# Designing a minibinder for dephospho-CoA kinase

The target was dephospho-CoA kinase from a Desulfobacterales bacterium.

Target sequence: MVMMSAPESAFPPGVVGLTGGIASGKSSVCRWLMEHGGLAGLSADELVAELLEVGGEGWRLLRTWLDSGFFSSNGRLDKPMLRREIFSDTRLKRRVESCLHPLVLTAISERVAARPAFNPRPMLIEVPLLFEAGWQVFFNKVVLVSAADDVCLSRLRARDGVTEDEARLALKAQMPLERKRQWADYVIDNSAKWPETVIQLEKLQKELDTIVAMS

Starting binder, 65 residues: QDEFIEEFREAMDNTNDAYYEYEKVVDDDERSDGGDDDEELKELLEELIEAALALIFLYWLLFSD

A model of the two together, with the target as the first chain:
Amino acid sequence: MVMMSAPESAFPPGVVGLTGGIASGKSSVCRWLMEHGGLAGLSADELVAELLEVGGEGWRLLRTWLDSGFFSSNGRLDKPMLRREIFSDTRLKRRVESCLHPLVLTAISERVAARPAFNPRPMLIEVPLLFEAGWQVFFNKVVLVSAADDVCLSRLRARDGVTEDEARLALKAQMPLERKRQWADYVIDNSAKWPETVIQLEKLQKELDTIVAMS
Amino acid sequence: QDEFIEEFREAMDNTNDAYYEYEKVVDDDERSDGGDDDEELKELLEELIEAALALIFLYWLLFSD
């Protein structure tokens, strides 16, 4: 039983959730805070990627039962094939998830537990779709990185080559930004040029330092 | 591509529903005794965690890299 999986095992107060909508720029914000604030950080979706790299723990586990056709000659998991097969095969999807979910939870728990017991620095856990996933219940404080819908639309289209209609559907599928703002403790607006975002980040860094000082 | 976007939307609806059910039990627990509420809370929290992890995995499939 991992500590962070139950209400009485919620993350310590210095562990701060960070999220943002699709294409909001949350990763750039998280990276800045780590580099300039000296904060530890963890990205949940990057953790999935790391677990599934050749030699990773998730990769090793899947190799024990997943058909060899899912792996290339150099051992890499064929992500496009996995995506296609999981869409049409619910049993496969559940089995892959049952392998990965405990590994993700364990990795997060270990990273949180590795924080110093005395005078710990703030730690960021970047969770895509944190509010949509209901994970705000595990965090004392959550930072929301937001951007205007037209900015996110433009970024999403440029990044993945999706059509305007597909991008609009993806953005519409998310929880409305105004509701997320109501639940977030801090909001960073990443709609404009980066220097304007940095001004907000410098203020946020001071706020985060007081959280740890008070706990 | 469109099919993945629809599955993404459905996954978010499912987690939102799971969160709402969790919130209802928390609110009721504040107004009533524990016991049965504790076991119900555990089950709902597990559903919420599973829905959330499934959503994170789907996000990785669709939008990472």

All structures and binding effects described here came from computer prediction, not laboratory measurement.

## Around the target's Glu132 to Phe138

Relative to the starting design, Y19F+L48W made the predicted interaction much stronger. On the binder's second helix, Leu48 had touched the target's Gly134. Trp48 also reached Trp135, Val137 and Phe138, and hydrogen-bonded to the backbone of Ala133. On the first helix, Phe19 kept Tyr19's contacts with Gly134 and Val137 but lost Trp183 and a hydrogen bond to Gln136. The indole's broad surface and NH donor plausibly suited this greasy patch, though neither change was tested alone. Both were carried forward.

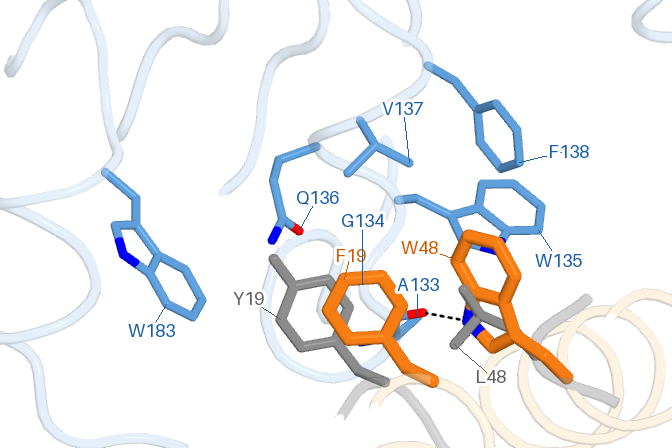
Y19F+L48W beside target residues Ala133 to Phe138 and Trp183, with old side chains in gray, new ones in orange and the target's residues in blue. The close-ups each come from a single predicted structure, whose polar contacts are dashed; the text goes by what most predictions agree on, which may be fewer bonds.

For M12V, the model predicted improved binding. Met12, on the binder's first helix, had touched the target's Glu132, Ala173 and Gln174, while the shorter valine kept only Glu132. Fewer contacts do not explain a gain, although binder Glu7 now reached the target's Phe87, perhaps because the helix settled differently. Val12 joined the best design so far.

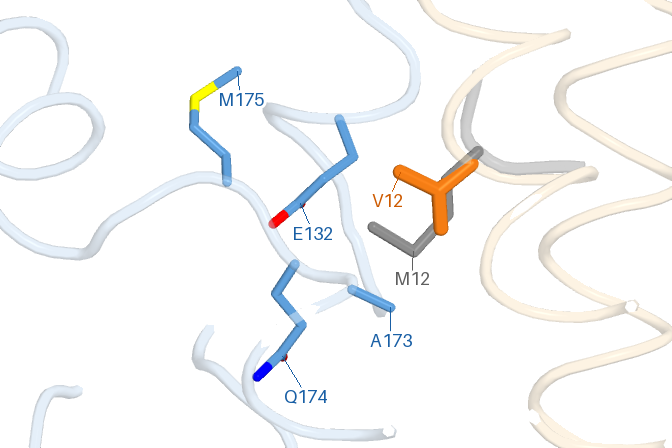
M12V with the target's Glu132, Ala173, Gln174 and Met175.

## The target's Phe87 and Ile22

F4Y left predicted engagement of the target about the same. Either ring on the binder's first helix lay against the target's Phe87, and the added hydroxyl found no partner. Phe4 stayed.

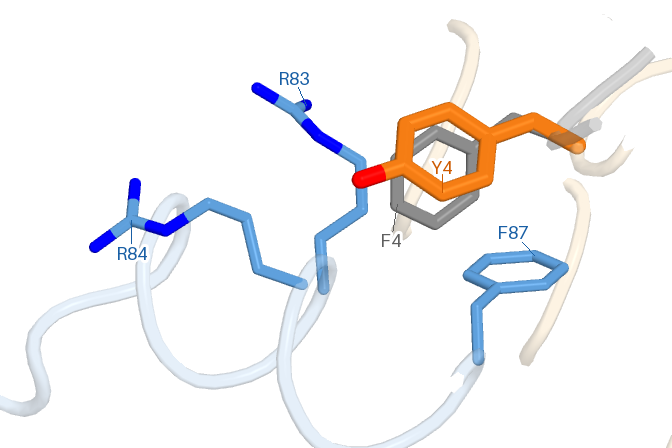
F4Y near the target's Arg83, Arg84 and Phe87.

With F4K+F63M, the binder's predicted hold became far looser. The model could not place this candidate reliably, leaving no new contacts to read. It had given up two aromatic rings: Phe4 against the target's Phe87, and Phe63, near the end of the second helix, against Ile22 and Ala170. Either loss could have mattered, and the pair was dropped.

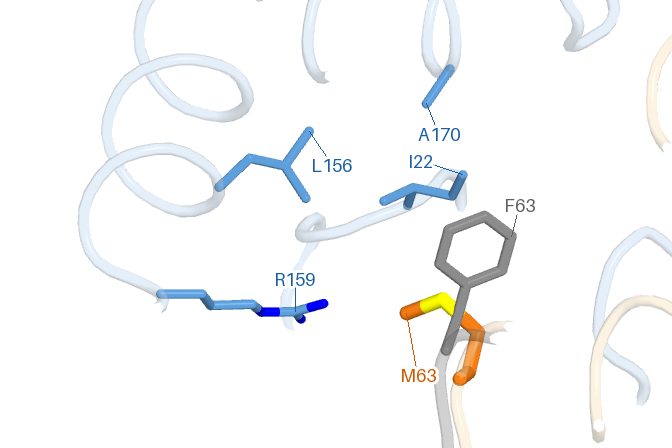
F63M among the target's Ile22, Leu156, Arg159 and Ala170.

## Along the binder's second helix and its tail

Compared with the best design so far, N16D+F57M weakened the predicted interaction. Binder residue 16, on the first helix, only grazed the target's Glu132 in either form, though aspartate brought a negative charge near it. Phe57 had nestled among the target's Ile86, Val96, Glu97 and Leu100, and methionine no longer reached Ile86. Poorer filling or charge repulsion could have been responsible. Neither change was kept.

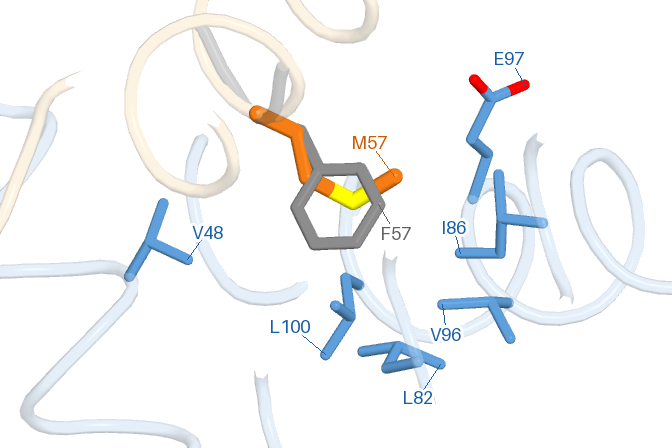
F57M with target residues including Ile86, Val96, Glu97 and Leu100.

The model gave D2K+E50D essentially unaltered binding. Near the binder's N-terminus, Asp2 had sat close to the similarly charged Glu166 of the target; Lys2 lay against Leu169 instead. Binder Asp50 preserved Glu50's hydrogen bond to the target's His101 with less surface contact. Together these shifts offered no advantage, and the pair was set aside.

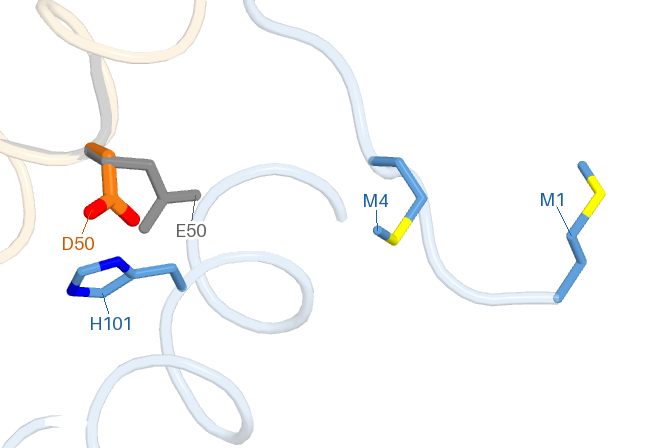
E50D beside the target's His101, Met1 and Met4.

The outcome of W60F was a loss in predicted engagement. The binder's Trp60 had rested against the target's Asp45, Val48, Ala49, Leu52 and Lys79. Phenylalanine kept most of these, plus the backbone hydrogen bond to Lys79, but lost Asp45. Nearby, binder Ile56 lost the target's Ala44 and Phe57 lost Glu97. The larger ring probably helped seat this stretch of helix, and it stayed.

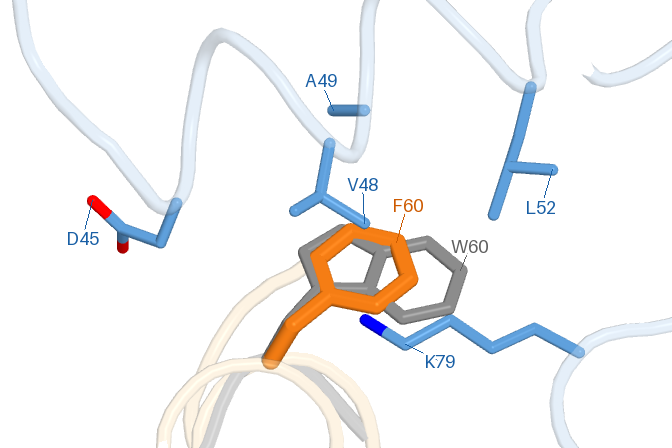
W60F against the target's Asp45, Val48, Ala49, Leu52 and Lys79.

S64G made the predicted hold neither tighter nor looser. In the binder's tail, Ser64 had hydrogen-bonded to the target's Asp45 and, through a backbone bond, to Lys79. Glycine kept only the latter, suggesting that the Asp45 bond contributed little. The change was not adopted.

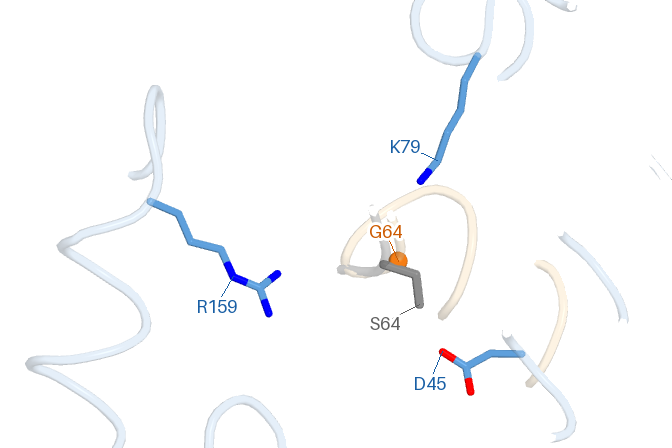
S64G near the target's Asp45, Lys79 and Arg159.

Against the best design so far, E46K+L53Q made the predicted interaction much weaker. No dependable arrangement of the complex emerged. Binder Glu46 had touched only the target's Met1, whereas Leu53 had sat among His101, Val104, Leu105 and Trp135. A polar amide in that largely hydrophobic pocket seemed the likelier culprit, but the charge reversal at position 46 could have contributed. Both were discarded.

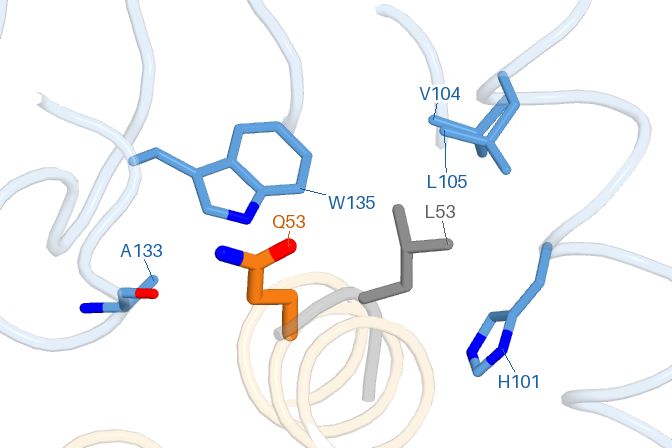
L53Q, laid onto the earlier design's pose, with target residues including His101, Val104, Leu105 and Trp135.

## Where the binder's two ends meet the target

Modelled binding for L55I+F63W was severely impaired. Binder Ile55 kept leucine's contact with the target's Leu129 and added Ala133. Trp63, like phenylalanine, touched Ile22 and Ala170 and kept a backbone hydrogen bond to Arg159. Those contacts hardly explain the drop. Elsewhere, however, binder Phe8 lost the target's Ile22, Phe19 lost Gly134 and Trp48 lost Trp135, despite a new salt bridge from binder Glu7 to target Lys93. The bulkier ring or the beta-branched isoleucine may have shifted the helices. Neither was retained.

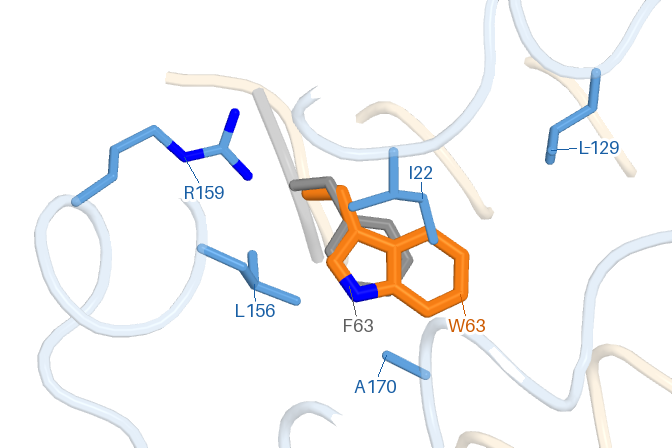
F63W among the target's Ile22, Leu129, Leu156, Arg159 and Ala170.

For predicted engagement, D2N brought no real difference. It removed the binder's negative charge beside the target's Glu166, but asparagine merely brushed Glu166 and Leu169. Relieving that repulsion was apparently not enough, so Asp2 remained.

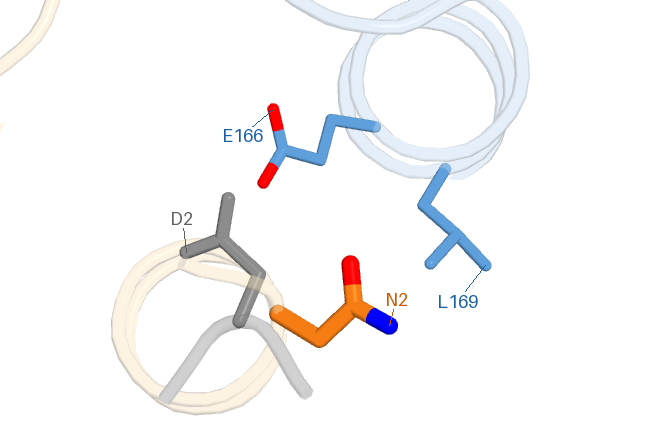
D2N beside the target's Glu166 and Leu169.

I49L+I56R greatly loosened the predicted hold, and the model found no trustworthy placement. On the binder's second helix, Ile49 had touched the target's Leu105 and Phe138, and Ile56 had fitted among Ala44, Pro128 and Trp135. Leucine preserved the hydrophobic character of position 49, so a long, charged arginine in the nonpolar site at 56 was the more natural suspect, though it was never tested alone. The pair was dropped.

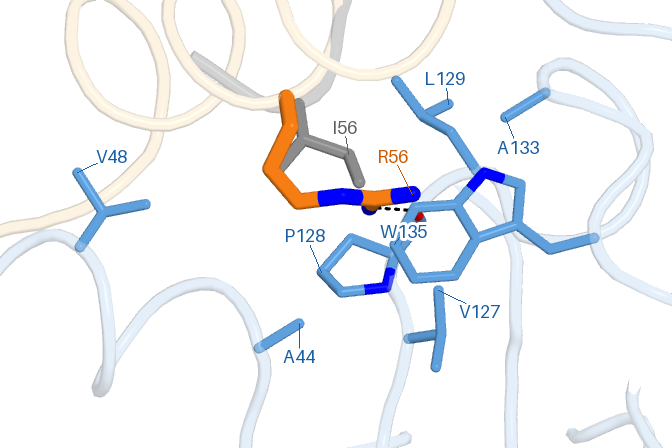
I56R with target residues including Ala44, Val48, Pro128 and Trp135.

Relative to the best design so far, F63M alone made the predicted interaction far weaker. Methionine still touched the target's Ile22, but Phe63's contact with Ala170 and its backbone hydrogen bond to Arg159 disappeared. This change could therefore have been enough to account for the earlier F4K+F63M result, leaving the effect of Lys4 unresolved. With tryptophan also faring badly in its pair, the site seemed to favor phenylalanine's particular shape. Phe63 stayed.

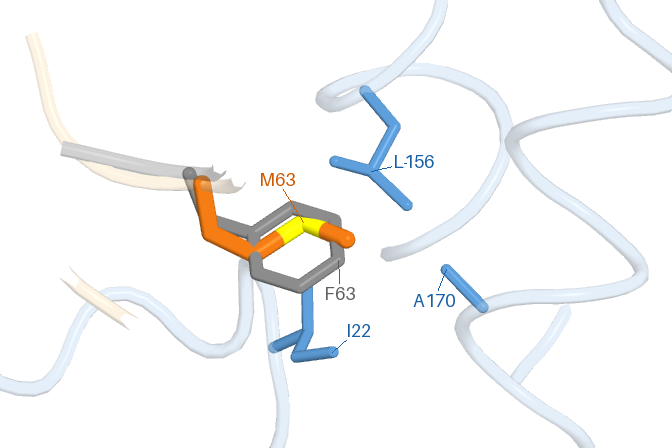
F63M with the target's Ile22, Leu156 and Ala170.

## Around the target's His101, Val48 and Glu166

The prediction for E3A+E50R was little change in binding. Binder residue 3 made no consistent contact as either glutamate or alanine. Arg50 gave up Glu50's hydrogen bond to the target's His101 and only skimmed His101 and Glu97. Since both aspartate and arginine had been tolerated in paired changes, position 50 looked permissive. Neither change was carried forward.

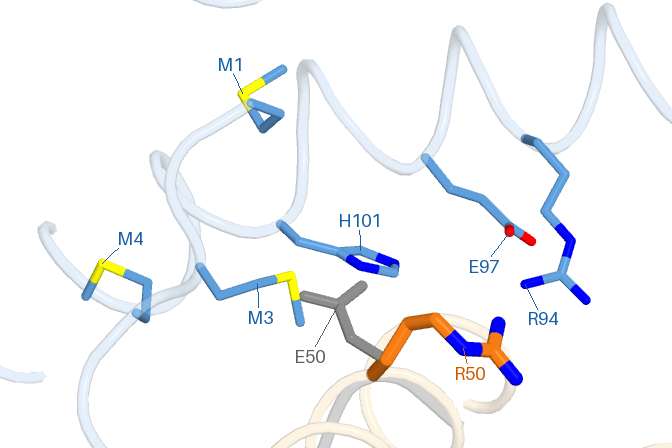
E50R near target residues including Arg94, Glu97 and His101.

The outcome of D2R+I56L was an improvement in predicted engagement. Where binder Asp2 had faced a like charge, Arg2 formed a salt bridge with the target's Asp165, made a backbone hydrogen bond with Glu166 and lay along Leu169. Binder Leu56 kept isoleucine's contacts with Ala44 and Pro128, trading Trp135 for Asp45 and Val48.

Arginine may have succeeded in pairing with an acid where lysine and asparagine had not, and leucine may have fitted its pocket better. The credit could not be divided, and both changes entered the best design so far.

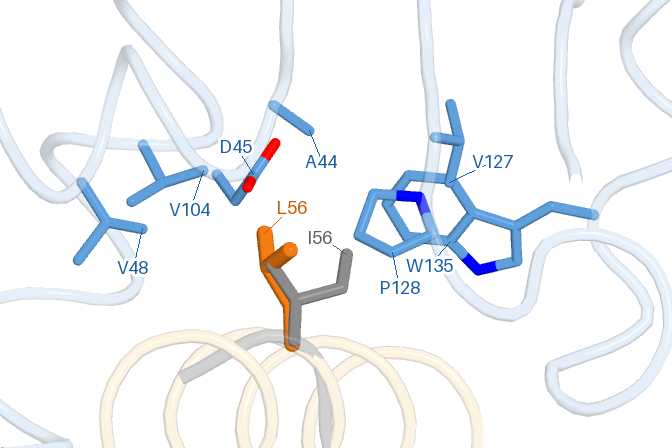
I56L with target residues including Ala44, Asp45, Val48, Pro128 and Trp135.

With Q1M+D38A, the predicted hold stayed about as tight as before. At the binder's N-terminus, Gln1 had made a backbone hydrogen bond with the target's Glu166, and methionine simply rested against that residue. Binder position 38, on the second helix, had no lasting target contact either way. Both sites seemed peripheral, and the pair was not kept.

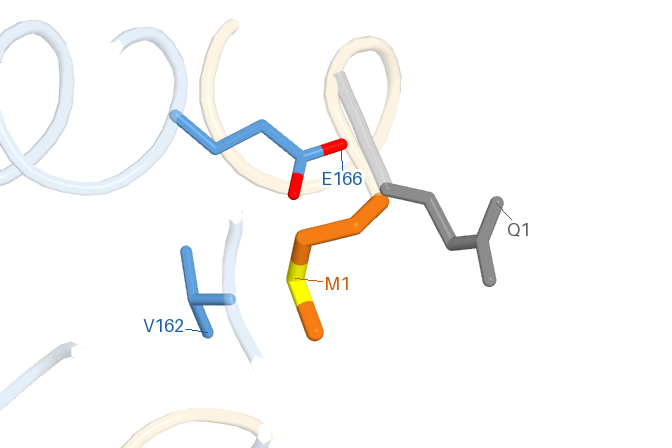
Q1M near the target's Val162 and Glu166.

## The whole interface

The best design overall carried D2R+M12V+Y19F+L48W+I56L. Its predicted binding was far better than the starting design's, and the model was confident in its interface.

Final sequence: QREFIEEFREAVDNTNDAFYEYEKVVDDDERSDGGDDDEELKELLEEWIEAALALLFLYWLLFSD

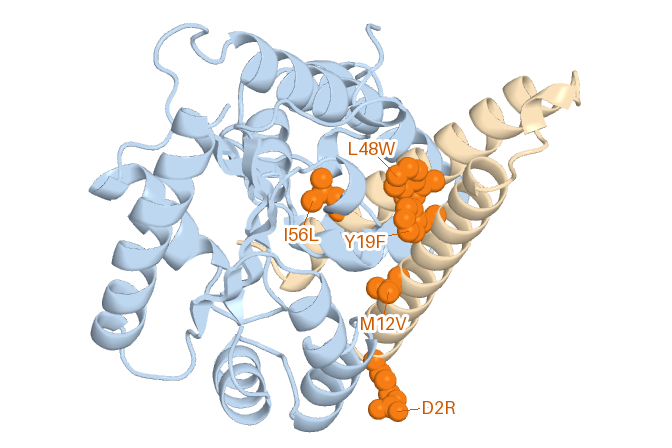
The final complex, with the target in pale blue, the binder in pale orange and side chains that differ from the start as orange spheres.

The predictions favored a mostly hydrophobic face on the binder's second helix. The clearest preferences, from single changes, were phenylalanine at 63 against the target's Ile22 and Ala170, and tryptophan at 60 against Val48, Leu52 and Lys79. Paired changes also supported Trp48 beside the target's Ala133 to Phe138, Leu53 near Val104 and Leu105, Leu56 between Ala44, Val48 and Pro128, and Phe57 by Ile86 and Leu100.

On the binder's first helix, the predictions favored a compact valine at 12 and accepted either phenylalanine or tyrosine at 4. Phe19, near the target's Val137, and Arg2, near Asp165, each came in with an improving pair. Binder positions 1, 3, 38, 50 and 64 tolerated the replacements tried. The changes to avoid, on this computed evidence, were shrinking Trp60, replacing Phe63 and probably putting polar or charged side chains at 53 or 56.